# Fitting an antibody to the helices and loops of a winged helix-turn-helix protein

This site poses a problem of mixed chemistry: leucines and isoleucines lie among lysines and small polar residues, across both helices and loops. A binder has to cover the hydrocarbon without stranding the polar groups. The target is a winged helix-turn-helix domain-containing protein from Eubacteriales, and the binder is an antibody Fv. Every structure and binding outcome here is computed, and none is measured.

Target sequence: MLNNNDYIILSSVRDKDNNLGLCKARGMTIDSLVDKSKLSTSTVRRSIKKLLDREFIDYGVRQINKNTFYVTEKGLMELKSVSKIIKIKGDNL

Starting Fv: VH: QVQLQQPGAEVVKPGASVRLSCKASGYTFTSFLINWVKQRPGQGLEWIGNIYPGDGGTNHNEKFKSKATLTADTSSSTAYMQLSSLTSDDSAVYYCARSLLVLTPFDYWGQGTTLTVSS VL: DVQMTQSPASLSVSVGETVTITCRASENVYEPVAWYQQKQGKSPQLLVYAADFLAAGVPSRFSGSGSGTQYSLKINSLQSEDFGSYYCQHGLILPYTFGSGTKLEIK

Folding the sequences together gives this model.
Amino acid sequence: MLNNNDYIILSSVRDKDNNLGLCKARGMTIDSLVDKSKLSTSTVRRSIKKLLDREFIDYGVRQINKNTFYVTEKGLMELKSVSKIIKIKGDNL
Amino acid sequence: QVQLQQPGAEVVKPGASVRLSCKASGYTFTSFLINWVKQRPGQGLEWIGNIYPGDGGTNHNEKFKSKATLTADTSSSTAYMQLSSLTSDDSAVYYCARSLLVLTPFDYWGQGTTLTVSS
Amino acid sequence: DVQMTQSPASLSVSVGETVTITCRASENVYEPVAWYQQKQGKSPQLLVYAADFLAAGVPSRFSGSGSGTQYSLKINSLQSEDFGSYYCQHGLILPYTFGSGTKLEIK
Repeated sequence: MLNNNDYIILSSVRDKDNNLGLCKARGMTIDSLVDKSKLSTSTVRRSIKKLLDREFIDYGVRQINKNTFYVTEKGLMELKSVSKIIKIKGDNL
Repeated sequence: QVQLQQPGAEVVKPGASVRLSCKASGYTFTSFLINWVKQRPGQGLEWIGNIYPGDGGTNHNEKFKSKATLTADTSSSTAYMQLSSLTSDDSAVYYCARSLLVLTPFDYWGQGTTLTVSS
Repeated sequence: DVQMTQSPASLSVSVGETVTITCRASENVYEPVAWYQQKQGKSPQLLVYAADFLAAGVPSRFSGSGSGTQYSLKINSLQSEDFGSYYCQHGLILPYTFGSGTKLEIK
């Protein structure tokens, strides 16, 4: 299961219009994700690896020698699905 | 029954610090975030930040990053918010509220602590 | 930061009426939107989450809807216990922000 930093980073992948970055042409670099998420570079890199492994993000069009990342349809479905899980075993609701 | 217990009132002097508490019961304290929310009289709600007691990780609204320090004591299942350099603008009701993850709503709220900053 | 523009700011209505409260986000928030009810002198309580899911124990006369930047809370056949303040909240991006609130009063 992803942790809160992973979800912060996944939801921070935005395009130039500040919409969730759902297309390859509008991916974000790691530097931009660090700025957007307010998390450390090492935290962002670790989360990017997890998100790639789970196919929630993928590589976008490169920005002059820098990889970019965008949110896949699978990643969007994960964000929507997780937002509906408000309790765990033992809750009365 | 999930409960978040907060003291009803605190009165403090300008320039001082205060530590507000939020004692959790009825669920696994380390598995949920505790969020802090400010409400000034007759006004809306402002998110201050949260803490994940499982690892002590925090997130802050930038507006409150220098004002509020968030901690948790897992042995007593209690979250704390310390507010520093108090002014009259800090007079408000402060709520704690739990959520499962950063993407999920605040499903249980404490009763709130009314903080009054006066000389 | 995402701005949540909530309308109306207040309503004066009778028991039995149907009301709709709206919340417009300054950017797409992709449906993690919650609605809270706050009765006078009490803490907020969750009504709706993920735009249209009803929290446990909430009467079915409450419903949420919306996507993108537009979200609504509807109360059918308003009851006397429904008077109070209502707030929307987005939950996808930090910092979370709330709408300015809608005060629902008995006429």

Numbering is sequential along each chain, with no antibody scheme applied. Binder residues are labelled heavy-chain or light-chain, and unlabelled residues are the target's. Each variant is built on and compared with the template, the best design so far.

## 1. Light-chain N28W

Here light-chain N28W lowers predicted binding. The asparagine, in CDR-L1, only grazes R14 and N19, and with tryptophan the complex has no reliable pose. An indole may be too bulky for this polar edge.

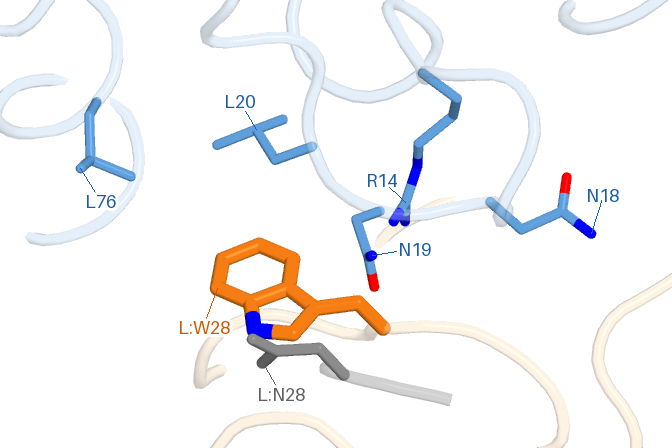
Light-chain N28W near R14, N18 and N19, with the old side chain gray, the new one orange and target residues blue. Throughout, dashed lines are the polar contacts of just the one model drawn; some don't hold up in repeat predictions, and the text doesn't count them.

## 2. Light-chain Y30E

Carrying light-chain Y30E, the binder is predicted to bind less well than the template. The CDR-L1 tyrosine rests against L20 and hydrogen-bonds to its backbone, whereas glutamate merely brushes K80. A nearby positive charge seems a poor exchange for that paired nonpolar and polar contact.

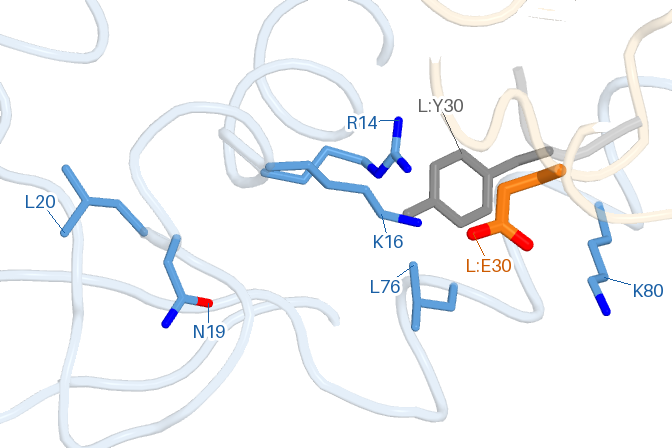
Light-chain Y30E beside L20, R14 and K80.

## 3. Heavy-chain F32L

Per the model, heavy-chain F32L probably lowers affinity. The phenylalanine in CDR-H1 lies against K87 and I88; leucine makes no lasting contact, and heavy-chain T104 also leaves S83. Leucine presumably lacks the reach and flat face to cover this loop.

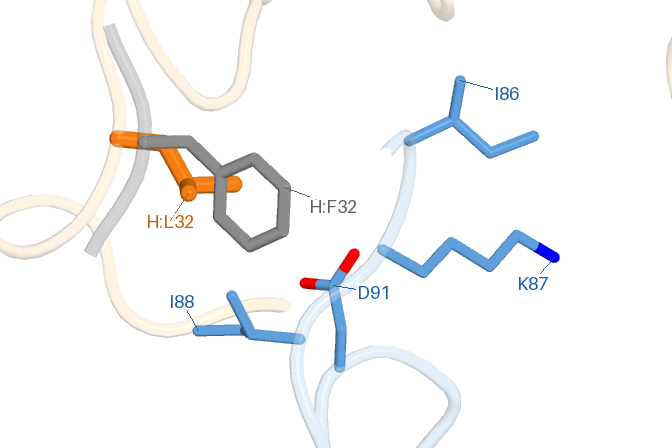
Heavy-chain F32L beside K87, I88 and D91.

## 4. Light-chain L92I

For light-chain L92I, predicted binding is stronger than the template's, and the replacement is carried forward. This CDR-L3 position keeps its backbone hydrogen bond to S11 but stops packing against that serine, while light-chain E27 loses touch with N18. The contacts do not explain the gain, though a β-branched residue might steady the loop.

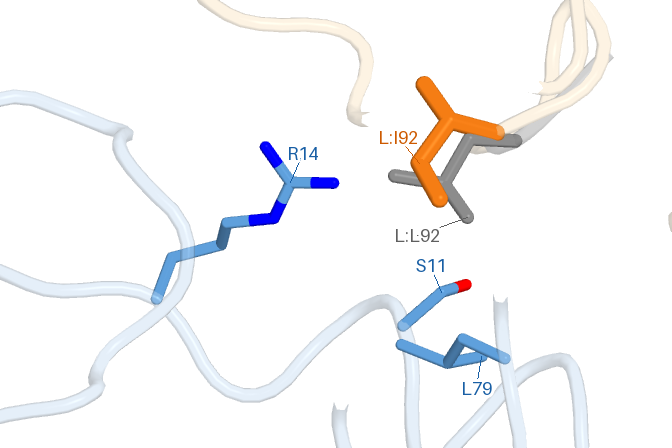
Light-chain L92I with S11, R14 and L79.

## 5. Heavy-chain L103Y

The heavy-chain L103Y variant should bind far less tightly than the template. The CDR-H3 leucine nestles among Y7, L79, V82 and S83, a largely nonpolar pocket between helices. With tyrosine, no dependable pose emerges, and a long, rigid side chain is plausibly more than the pocket can take.

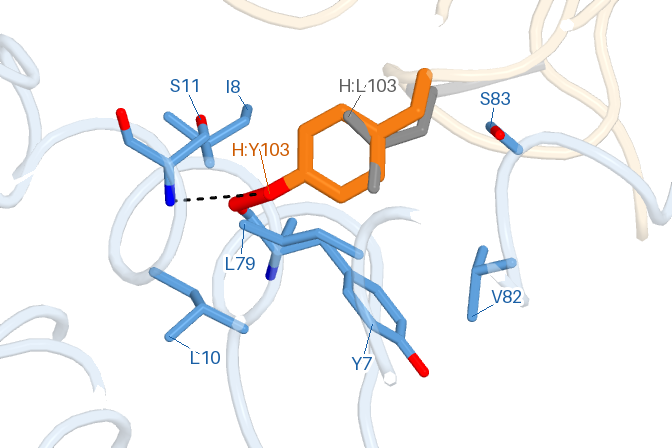
Heavy-chain L103Y among Y7, L79, V82 and S83.

## 6. Heavy-chain L103F

Consider heavy-chain L103F: it severely hurts predicted binding. The ring keeps Y7 and L79 and reaches S11, but gives up V82 and S83. New contacts from light-chain I92 to L79 and light-chain I93 to R14 do not compensate. Since both aromatics fare badly, the difficulty is probably ring shape more than tyrosine's hydroxyl.

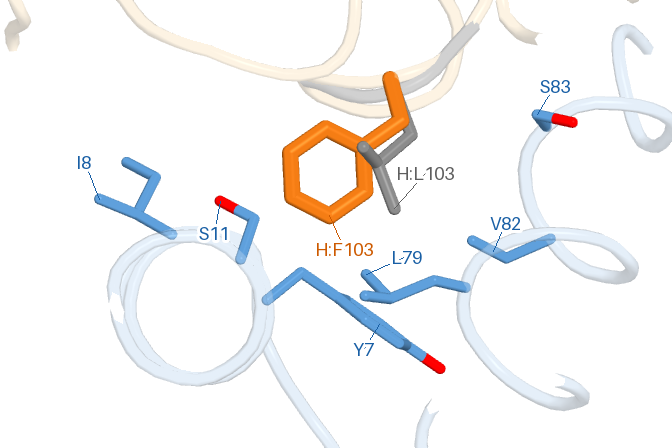
Heavy-chain L103F with Y7, S11, L79, V82 and S83.

## 7. Heavy-chain T104R

Here heavy-chain T104R sharply lowers predicted binding. The CDR-H3 threonine sits against S83, and the arginine variant cannot be placed with confidence. A long cation may be hard to accommodate against a helix that already carries K80 and K84.

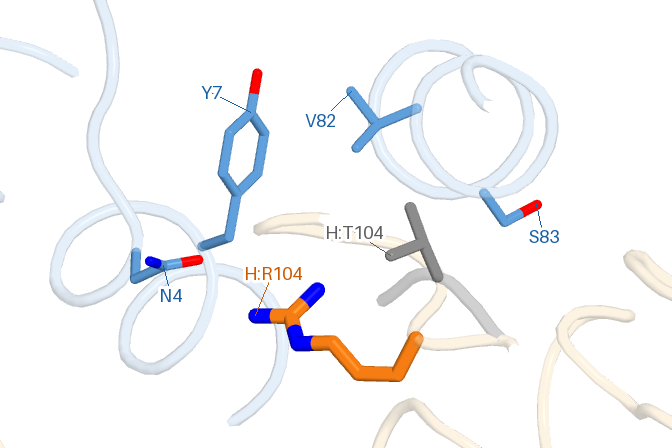
Heavy-chain T104R, laid onto the earlier design's pose, near Y7, V82 and S83.

## 8. Light-chain I92F

With light-chain I92F, the binder is impaired in predicted binding. Phenylalanine reaches L20 and L79, but the backbone hydrogen bond to S11 disappears, as does heavy-chain T104's contact with S83. Leucine and isoleucine both support that bond, so the ring may gain its hydrophobic contacts by displacing the loop.

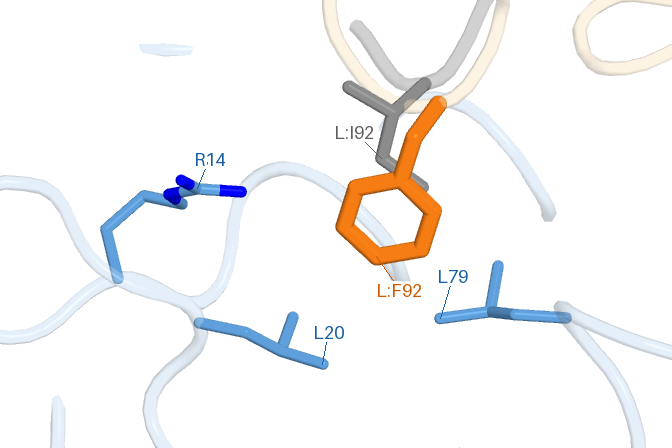
Light-chain I92F with R14, L20 and L79.

## 9. Heavy-chain F32Y

Per the model, heavy-chain F32Y probably boosts affinity, making this variant the new template. In the preceding template, the phenylalanine no longer holds a stable contact. Tyrosine lies against K87, I88 and D91 and hydrogen-bonds to both D91 and the I88 backbone. The added hydroxyl likely fixes the ring against the loop.

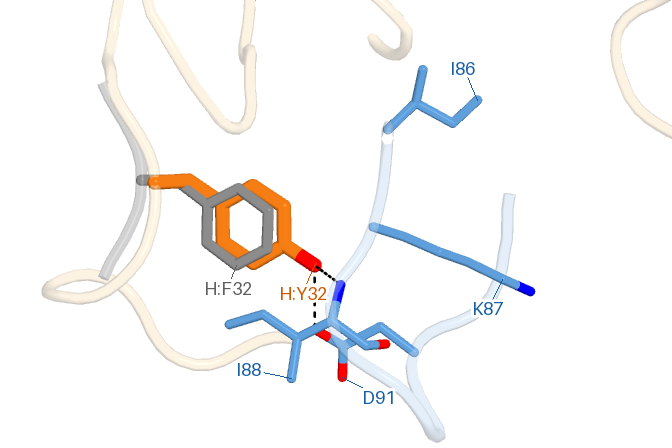
Heavy-chain F32Y beside K87, I88 and D91.

## 10. Heavy-chain G57N + light-chain F53N + light-chain G91M

For heavy-chain G57N + light-chain F53N + light-chain G91M, computed binding is stronger than the template's, and all three are kept. In CDR-H2, heavy-chain N57 hydrogen-bonds to N5, where glycine made no contact. In CDR-L2, light-chain N53 only skims K84, which the phenylalanine packed against. Light-chain position 91, in CDR-L3, has no persistent target contact before or after. The replacements arrive together, so none can take the credit alone.

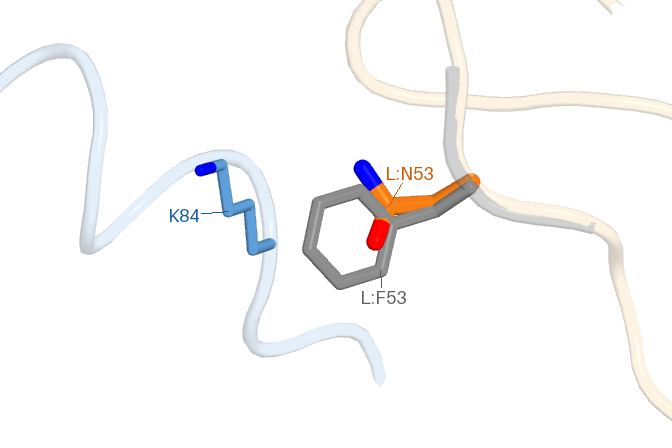
Light-chain F53N beside K84.

## 11. Heavy-chain Y52W + heavy-chain L100I + light-chain Y30G

The heavy-chain Y52W + heavy-chain L100I + light-chain Y30G variant should bind much less tightly than the template. Either aromatic at heavy-chain 52 just grazes N4, and heavy-chain I100 covers I85 through I88 as leucine did. Light-chain G30, however, abandons L20.

Elsewhere, heavy-chain Y32 loses K87 and its bond to the I88 backbone, and heavy-chain T104 loses S83, despite some new contacts from CDR-H3 and CDR-L1. Removing light-chain Y30 is a reasonable suspect given variant 2, but its effect is not isolated here.

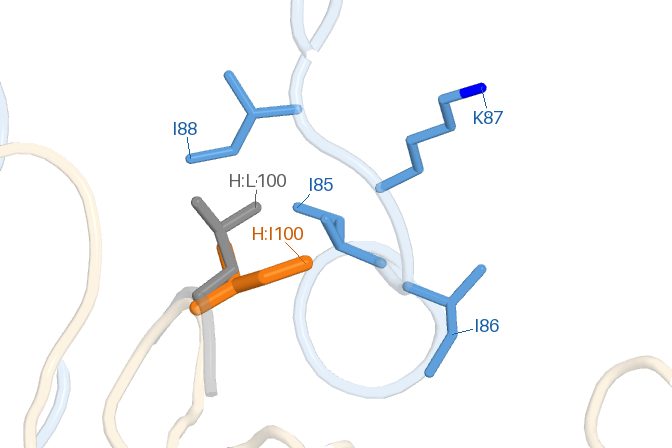
Heavy-chain L100I along I85, I86, K87 and I88.

## 12. Heavy-chain V102L

Take heavy-chain V102L: it leaves predicted binding about the same, and the template stays. This CDR-H3 position retains I8 and its backbone hydrogen bond to N4, while trading packing on N4 for Y7. Neighboring heavy-chain L101 picks up both N4 and Y7, light-chain A50 shifts from K84 to S83, and heavy-chain N57 loses its bond to N5. This helix face apparently accepts either aliphatic residue.

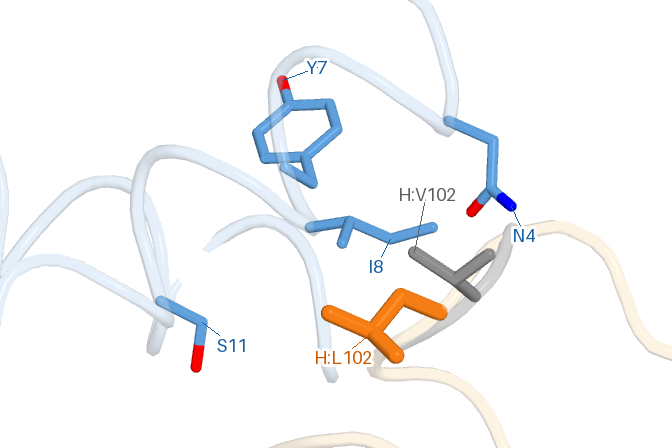
Heavy-chain V102L against N4, Y7 and I8.

## 13. Light-chain Y30D

Here light-chain Y30D lowers predicted binding. Aspartate gives up L20 and forms a salt bridge with R14, while light-chain E27 loses its own bridge to R14 and its hydrogen bond to N18. Light-chain N28 gains bonds to R14 and N19, but heavy-chain L103 slips off V82. The salt bridge has only changed partners, and as with glutamate, losing L20 seems to be the cost.

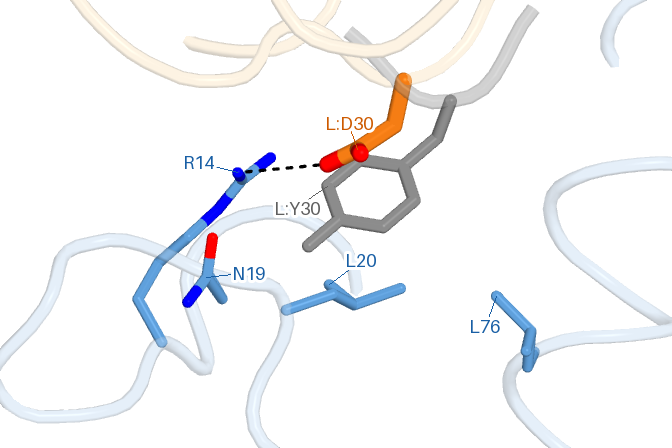
Light-chain Y30D with R14, N19 and L20.

## 14. Heavy-chain Y32V

Carrying heavy-chain Y32V, the binder is expected to bind more weakly than the template. Valine scarcely reaches I88 and loses the tyrosine's hydrogen bonds and its packing on K87 and D91. Heavy-chain L101 gains V82, but heavy-chain T104 leaves S83. Like leucine, valine appears too short for this position.

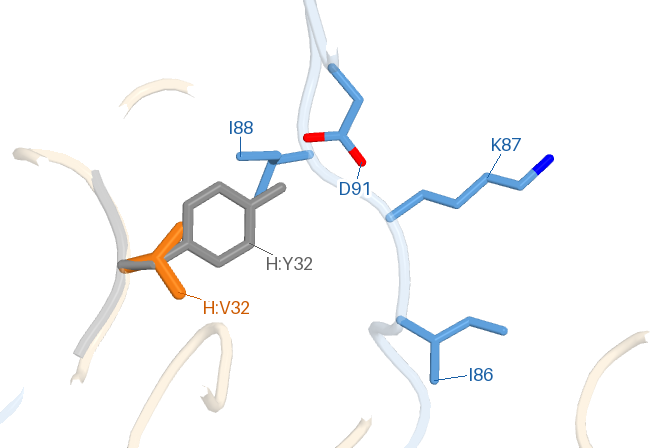
Heavy-chain Y32V beside K87, I88 and D91.

## 15. Light-chain E27G

Per the model, light-chain E27G probably has little effect on affinity, so the template is retained. Glycine gives up the salt bridge to R14 and the hydrogen bond to N18, and only brushes N19. Light-chain N28 gains a backbone bond to N19, while heavy-chain L33 loses N4 and heavy-chain N57 loses N5. These polar contacts may be worth little because water competes for them.

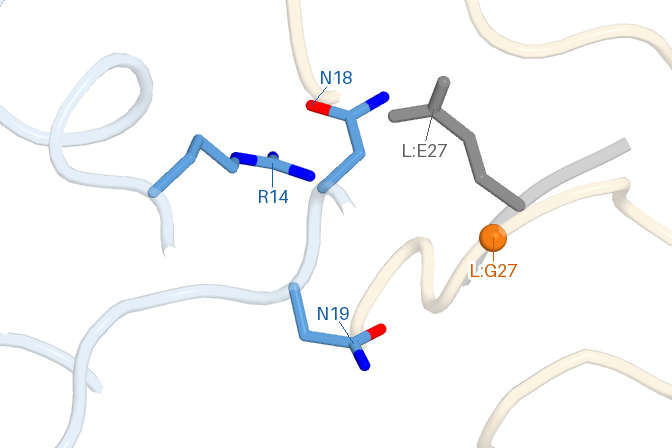
Light-chain E27G near R14, N18 and N19.

## What this target wants

The best design is variant 10, carrying heavy-chain F32Y + G57N and light-chain F53N + G91M + L92I. It is predicted to bind far better than the starting Fv, with a confidently modelled interface.

Final Fv: VH: QVQLQQPGAEVVKPGASVRLSCKASGYTFTSYLINWVKQRPGQGLEWIGNIYPGDGNTNHNEKFKSKATLTADTSSSTAYMQLSSLTSDDSAVYYCARSLLVLTPFDYWGQGTTLTVSS VL: DVQMTQSPASLSVSVGETVTITCRASENVYEPVAWYQQKQGKSPQLLVYAADNLAAGVPSRFSGSGSGTQYSLKINSLQSEDFGSYYCQHMIILPYTFGSGTKLEIK

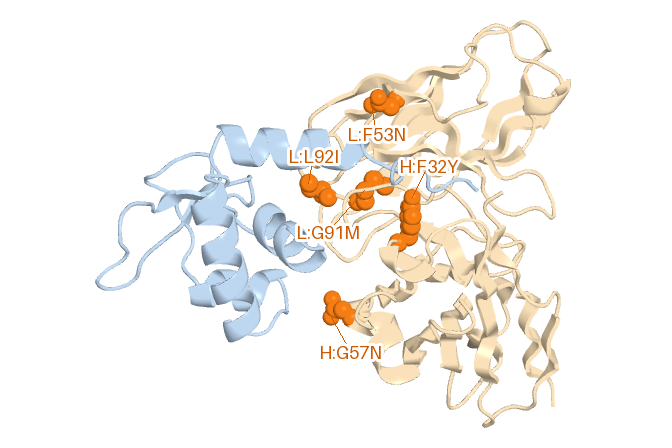
The final complex, with the target pale blue, the binder pale orange and side chains that differ from the start as orange spheres.

The predictions favor an aliphatic CDR-H3 at the center: leucine at heavy-chain 103 in the pocket of Y7, L79, V82 and S83, compact threonine at heavy-chain 104, and valine or leucine at heavy-chain 102 against I8. Heavy-chain L100 and P105 extend this packing onto the loop around I86, though neither is tested alone.

On the flanks, they favor tyrosines that both pack and hydrogen-bond: heavy-chain Y32 at I88 and D91, and light-chain Y30 at L20. Isoleucine suits light-chain 92, with its backbone bonded to S11. The polar contacts of light-chain E27 and heavy-chain N57 look more dispensable.

They disfavor aromatic rings at heavy-chain 103 or light-chain 92, tryptophan at light-chain 28, arginine at heavy-chain 104, aliphatics at heavy-chain 32 and acids at light-chain 30. Although the site is rich in basic residues, close fit appears to count for more than added charge.